# Shaping a helical minibinder against a bacterial two-component protein

This site asked a binder to cover exposed nonpolar side chains while accommodating the charges right beside them. Leucines, alanines and a proline offered surface to bury, but they lay among lysines, asparagines and acidic residues, which are costly to pull out of water without a partner.

The target was a bacterial two-component sensor kinase/response regulator, possibly just one domain of it, and the binder was a 63-residue miniprotein that faced it with two helices. All structures and all changes in binding described here were computed, not measured.

Target sequence: MTVMAVDDNPANLKLIGALLEDMVQHVELCDSGHQAVERAKQMPFDLILMDIQMPDMDGIRACELIHQLPHQQQTPVIAVTAHAMAGQKEKLLGAGMSDYLAKPIEEERLHNCCCATSLAAVFPLAS

Starting binder: DPMLEMMIRMQENAFDYRLARFRRVKRSGRSTAADVKRSKRDLMEAYEKLTALYMRRIFLRNQ

Computed backbone of the complex, before any changes:
């Protein structure tokens, strides 16, 4: 399983990277929406963890661009946000995101997202 | 603000140290669940302090 994590806050990126090391085979860490889009052009991902509020290119725009790529159209993108507020969920899901996680990322929540993605790949009816 | 930048550098080093310790404790076969919980707590405290300093820098730059 290959996962990309995108966050412009270096502490978040390091934390997420350290947690993912024990959960998945390959991790790509990106520090901007532009870097995330460029990396998505270069290789396929099974799951993308996308910080929403980034300078220059926000996570919603990055998600849209990534889903336009032929090999990433079905890649689940999980929004990472500081505040899970009413109305924000609908906006994120309407933009094509599969779910959301609140910051700071909790290991159990992250593990559950990775496990759900792996089960979907092995048992497609378990979505 | 040179003082704030120095505080950030020091707290980045503290966070990196706590993160490295968390990774070592988590992977060690000798670590108990309590050891892992303590290292994670210490890491999250460093994370919160560092994030607060980053927010302060953003606030000061926008004045």
């Amino acid at each position: 399983m290959t996962v990309m994590a995108v966050d412009d806050n270096p502490a978040n990126l390091k934390l997420i990277g350290a947690l993912l090391e024990d959960m998945v085979q390959h991790v790509e860490l990106c520090d901007s929406g532009h870097q995330a889009v460029e990396r998505a052009k270069q290789m396929p991902f099974d799951l993308i963890l996308m910080d929403i509020q980034m300078p220059d290119m926000d996570g919603i725009r990055a998600c849209e661009l990534i889903h336009q790529l032929p090999h990433q159209q079905q890649t689940p993108v999980i929004a990472v946000t500081a505040h899970a507020m009413a109305g924000q969920k609908e906006k994120l899901l309407g933009a094509g995101m599969s779910d959301y996680l609140a910051k700071p990322i909790e290991e159990e929540r992250l593990h559950n997202c990775c496990c759900a993605t792996s089960l979907a790949a092995v048992f497609p009816l378990a979505s | 603000d040179p003082m704030l930048e120095m505080m950030i550098r020091m707290q980045e080093n503290a966070f990196d140290y706590r993160l490295a310790r968390f990774r070592r404790v988590k992977r060690s076969g000798r670590s108990t669940a309590a050891d892992v919980k303590r290292s994670k707590r210490d890491l999250m405290e460093a994370y919160e302090k560092l994030t607060a300093l980053y927010m302060r820098r953003i606030f000061l730059r926008n004045q």

Each design added one mutation to the baseline, meaning the best design up to that point, and was compared with it.

## Helix 1 and the acidic edge

K26Y replaced a binder lysine that lay against target Asp22 and formed salt bridges with it and Glu107. With K26Y, the predicted affinity of the binder for the target stayed about where it was. The variant could not be placed reliably, so whether the ring made up for the lost charge remained unclear. The baseline kept lysine.

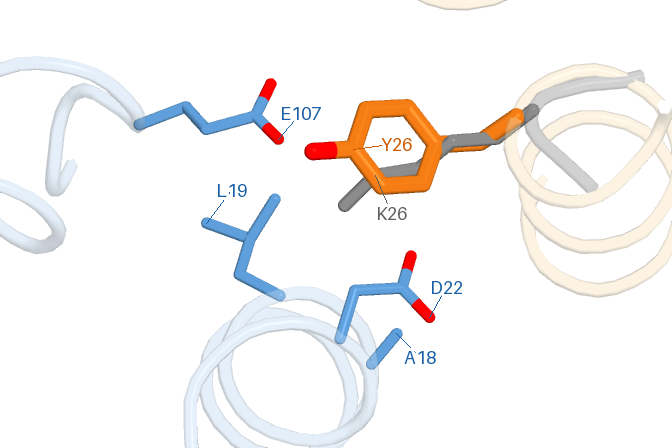
K26Y is laid onto the earlier pose, with the old side chain gray, the new one orange, and target Ala18, Leu19, Asp22 and Glu107 blue. Each close-up shows one of several predicted models, with close polar atoms joined by dashes; the text counts only contacts that most of the models share.

R27K changed the neighboring binder arginine, which paired with target Glu21 and Asp22. It was worth a look because it hardly moved predicted binding. The lysine held no lasting contact, while binder Leu19 picked up target Ala18. The arginine's salt bridges may have been worth little, as is common for exposed pairs. The mutation was not kept.

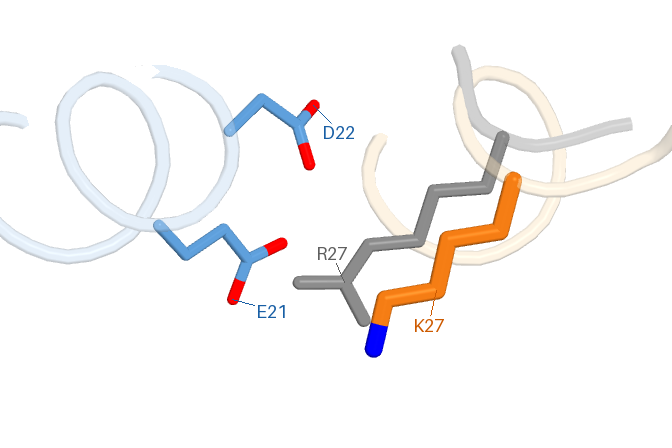
R27K is shown beside target Glu21 and Asp22.

## Helix 2 and the loop around target Pro104

T51H replaced a helix 2 threonine that only grazed target Asn9. The model suggested that T51H left affinity far higher than before, and it entered the baseline. The histidine rested on target Lys103 and Pro104, probably because its ring could reach a loop that the short threonine could not.

Other contacts shifted too. Binder Phe15 and Leu43 gained target Leu15, and binder Lys26 took over from Arg27 in pairing with target Glu21. Binder Met44 lost target Pro104, and binder Tyr47 lost target Ala11. Some of the benefit may therefore have come from a reseating of the whole interface.

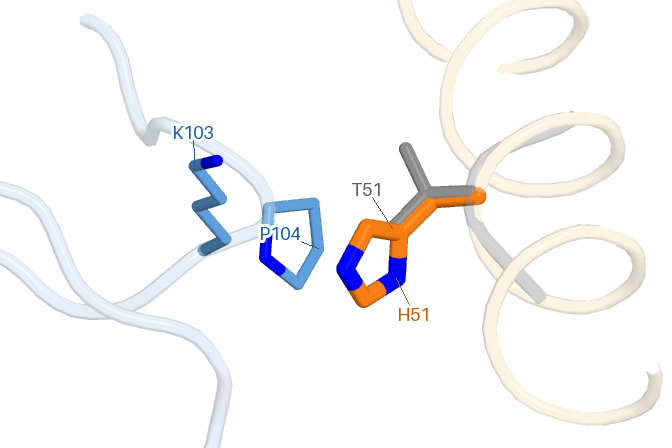
T51H is shown with target Lys103 and Pro104, the old binder laid onto the new pose.

## Helix 1 along the target helix

K26T removed the binder lysine that now bridged target Glu21 and Asp22. Under K26T, predicted affinity went down, and the baseline stood. Threonine only brushed target Asp22, although binder Phe22 gained target Ala18 and binder Arg27 regained target Glu21. Since tyrosine had been tolerated here, reach may have mattered alongside charge, though the two mutations were made on different baselines.

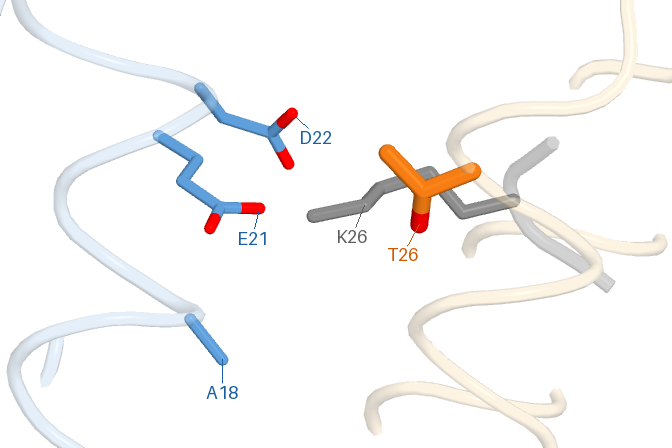
K26T is shown with target Ala18, Glu21 and Asp22.

F15Y added a hydroxyl to binder Phe15, whose ring sat against target Ala11, Lys14 and Leu15. Under F15Y, the computed affinity of this binder moved sharply downward, and the mutation was dropped. No dependable pose emerged. Plausibly, a patch made of alanine, leucine and a lysine's hydrocarbon stem offered the hydroxyl neither room nor a partner.

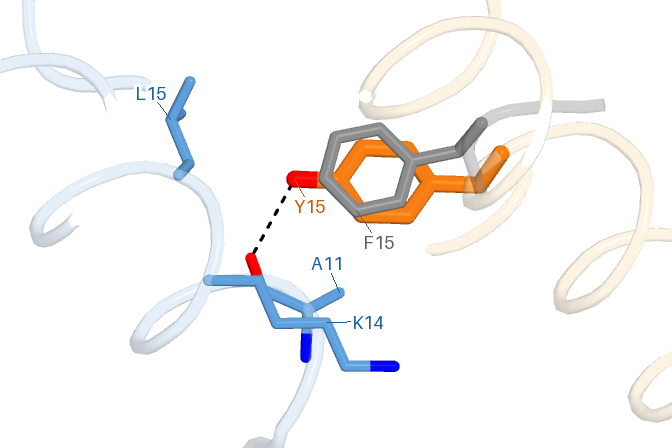
F15Y is shown with target Ala11, Lys14 and Leu15.

F15V put a small, branched side chain in place of that ring on the same patch. With F15V in place, the target was predicted to be engaged far worse than by the baseline, so phenylalanine stayed. Valine made no persistent contact, suggesting that nonpolar character was not enough without the size to span the gap.

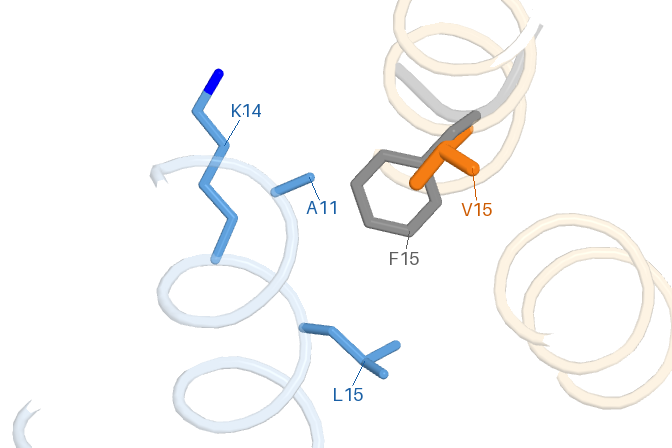
F15V is shown with target Ala11, Lys14 and Leu15.

## The middle of helix 2 and the binder's loop

E48D shortened binder Glu48, which just skimmed target Pro104. With E48D, the predicted affinity remained essentially level, and the baseline was unchanged. Aspartate skimmed the same proline, so the mutation probably mattered little because it preserved both the charge and the marginal contact.

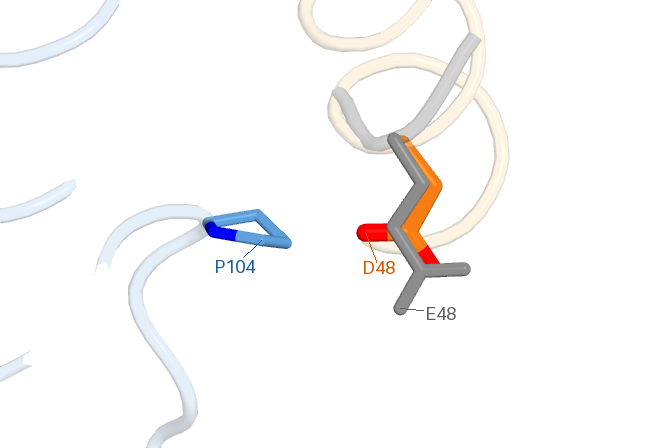
E48D is shown near target Pro104.

Y47L replaced binder Tyr47, which hydrogen-bonded to target Asn12 and lay against that residue, Leu15 and Pro104. This mutation deserved attention because it severely impaired predicted binding, and it was discarded. The model gave no trustworthy placement for it. Leucine lacks both the hydroxyl and the broad ring, and either loss could have contributed.

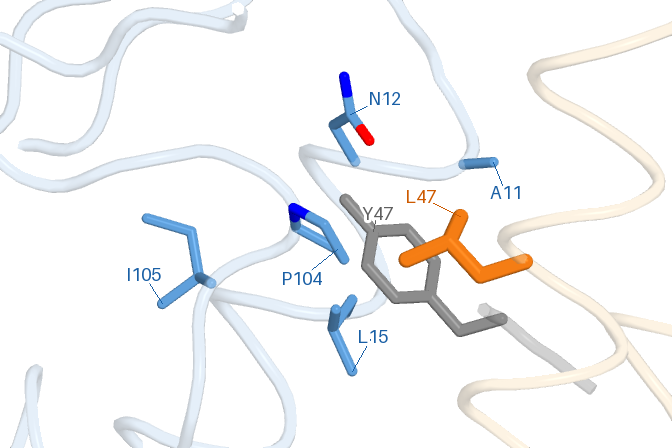
Y47L is shown among target Ala11, Asn12, Leu15, Pro104 and Ile105.

S28D put a negative charge on a binder loop residue that had no regular contact with the target. The model suggested that S28D left affinity roughly where it was, and it was not carried forward. Aspartate found no partner either, consistent with a position outside the binding surface.

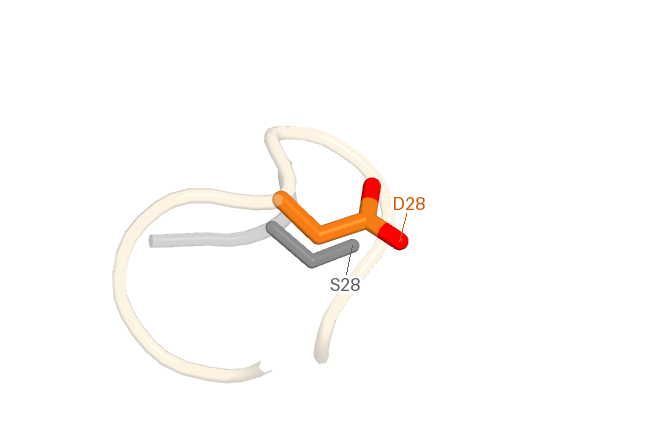
S28D is shown with no target residue close enough to draw.

## The surface around target Leu15 and Ala18

L19V trimmed binder Leu19, a helix 1 residue that leaned on target Lys14. Under L19V, predicted affinity went up, and this design became the baseline. Valine touched target Lys14 and Ala18 only lightly, but binder Phe22 gained target Ala18. Binder Tyr47 also settled against target Ile105 and hydrogen-bonded to its backbone. The smaller side chain may have let both helices seat better, with other residues supplying the gain.

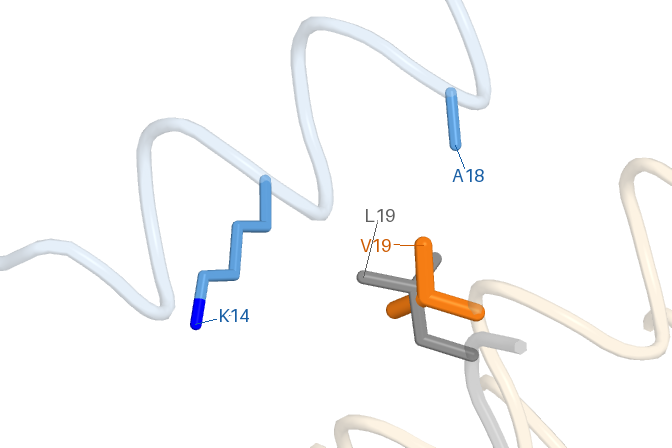
L19V is shown with target Lys14 and Ala18.

M44R introduced a charge at binder Met44, which reached from helix 2 to target Leu15. Under M44R, the modelled affinity moved steeply downward, and the design was set aside. Its pose was uncertain. Although acidic target residues lay nearby, the likely difficulty was bringing a strongly hydrated guanidinium group up against leucine.

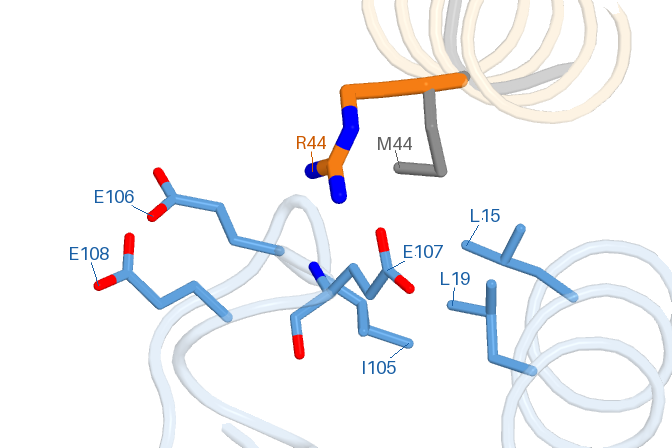
M44R is laid onto the earlier pose beside target Leu15, Leu19, Ile105, Glu106, Glu107 and Glu108.

M44I exchanged the same methionine, with its contact to target Leu15, for a branched nonpolar residue. With M44I in place, predicted engagement of the target was far poorer than with the baseline, which kept methionine. Isoleucine merely grazed target Glu107. Binder Lys40 gained target Leu19, but binder Tyr47 lost both its packing and its backbone hydrogen bond with target Ile105. Together with the arginine result, this suggested a need for a side chain that was long, flexible and uncharged.

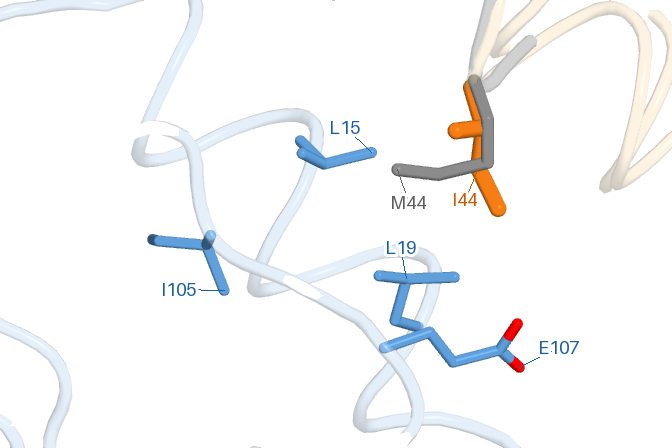
M44I is shown with target Leu15, Leu19, Ile105 and Glu107.

## The aromatic side chains near target Asn9 to Asn12

F15E placed a carboxylate where binder Phe15 covered target Ala11, Lys14 and Leu15. With F15E, the predicted affinity fell a long way, and the mutation was rejected. Glutamate retained only target Ala11 and formed no salt bridge with the nearby lysine. Binder Tyr47 also lost its hydrogen bond to target Asn12. New contacts from binder Met44 to target Leu19 and from binder Glu48 to target Pro104 apparently could not repay the loss of the ring.

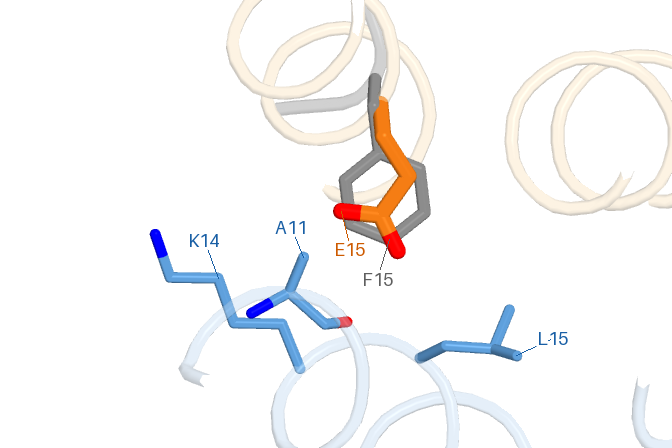
F15E is shown with target Ala11, Lys14 and Leu15.

Y47Q altered binder Tyr47, which by now lay on target Leu15, Pro104 and Ile105 and hydrogen-bonded to Asn12 and the Ile105 backbone. It was instructive because it greatly weakened predicted binding, and tyrosine was retained. No reliable structure showed why. Glutamine offered hydrogen bonding and leucine had offered nonpolar bulk, so the position seemed to need tyrosine's combination of the two on a rigid ring.

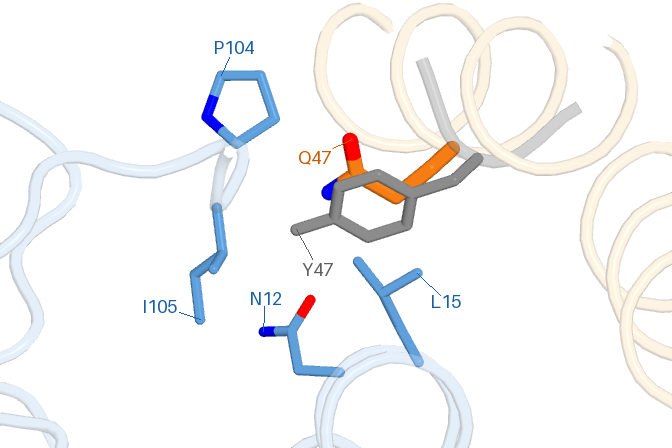
Y47Q is shown with target Asn12, Leu15, Pro104 and Ile105.

F15Y was then made on the baseline carrying L19V, where binder Phe15 still met target Ala11, Lys14 and Leu15. The model suggested that it left affinity far lower than before, and it was again dropped. The pose was once more unresolved, but shrinking the residue one turn away had evidently not made the hydroxyl acceptable.

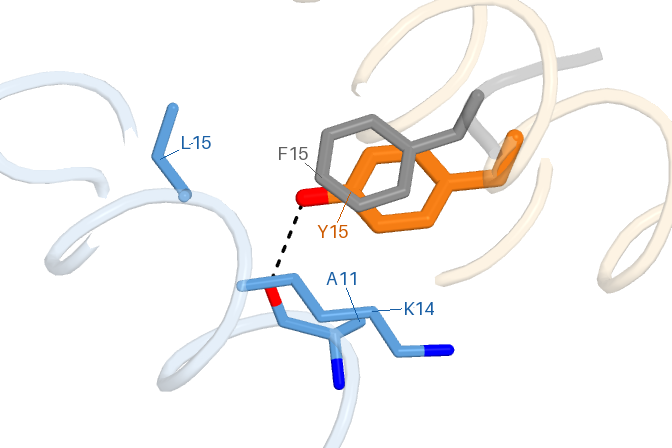
F15Y is shown beside target Ala11, Lys14 and Leu15.

Y54T removed the ring of binder Tyr54, which rested on target Asn9 from farther along helix 2. Under Y54T, computed affinity went down markedly, so the baseline stood. Threonine had no stable contact. Binder Lys26 lost its salt bridge to target Glu21 and binder Tyr47 lost both links to target Ile105, although binder Phe22 gained target Leu19. Such distant changes suggested that the ring had helped set the binder's angle on the target.

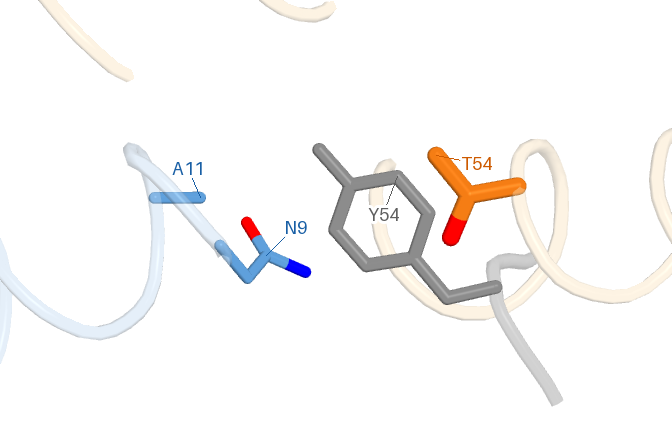
Y54T is shown with target Asn9 and Ala11.

## The margins of the contact surface

E48R reversed the charge of binder Glu48, which had no consistent target contact in this baseline. Under E48R, the predicted affinity of this binder moved upward, and the mutation was carried forward. Arginine made no consistent contact either, and the only addition was binder Lys40 against target Leu19, so the contacts did not clearly explain the result. Longer-range attraction to the target's acidic residues was one possibility, which would also fit the neutral outcome of E48D.

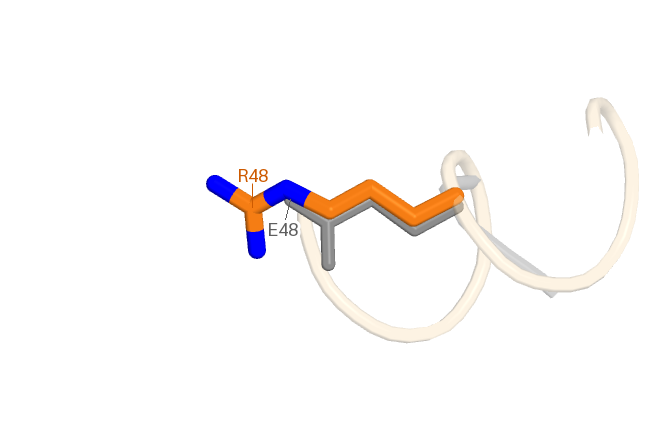
E48R is shown with no target residue near enough to draw.

V19Q put a longer, polar side chain at binder Val19, which lightly touched target Lys14 and Ala18. With V19Q in place, the target was expected to be engaged far worse than by the baseline, and valine stayed. The variant's binding geometry could not be established. The order of valine, then leucine, then glutamine suggested a tight space that favored a compact nonpolar residue.

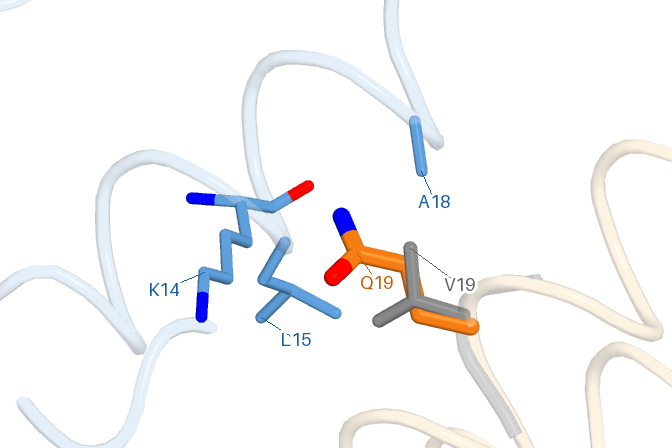
V19Q is laid onto the earlier pose with target Lys14, Leu15 and Ala18.

## The interface as a whole

The best design in the series carried L19V/E48R/T51H. Its predicted binding was far better than that of the start, and its interface was modelled with confidence.

Best design: DPMLEMMIRMQENAFDYRVARFRRVKRSGRSTAADVKRSKRDLMEAYRKLHALYMRRIFLRNQ

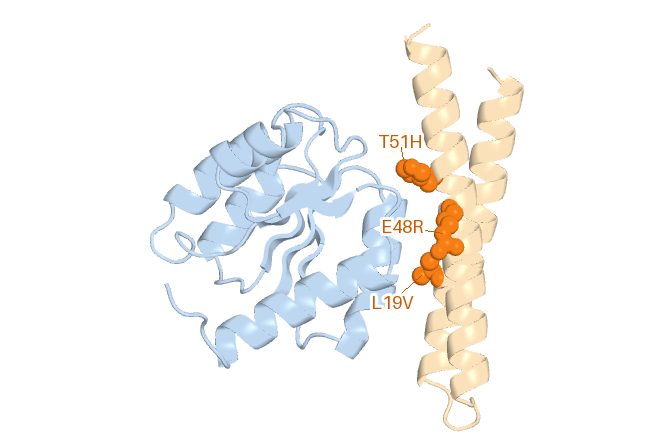
The whole complex is shown with the target pale blue, the binder pale orange, and the side chains of L19V/E48R/T51H as orange spheres.

The predictions favored a nonpolar center built around target Leu15, covered by binder Phe15, Leu43, Met44 and Tyr47. Binder position 15 did best with a plain aromatic ring, and position 44 with flexible methionine. Position 47 called for tyrosine, which packed while hydrogen-bonding to target Asn12 and the Ile105 backbone. Histidine at binder position 51 extended the interface onto target Lys103 and Pro104, and compact valine suited binder position 19. Binder Tyr54 was strongly preferred to threonine, even though it was not among the best design's steady contacts.

Around that center, the predictions favored complementary charge. Binder Arg23, Lys26 and Arg27 met the target's Glu21 and Asp22 patch, binder Lys40 paired with target Glu107, and binder Asp16 paired with target Lys14. Of these binder residues only Lys26 and Arg27 were varied, and both were more forgiving than the center. Arginine was preferred at binder position 48 despite having no direct partner.

The binder changes to avoid, by these predictions, were added polarity at positions 15 and 19, charge or early branching at 44, a short neutral residue at 26, and loss of the aromatic ring at 15, 47 or 54.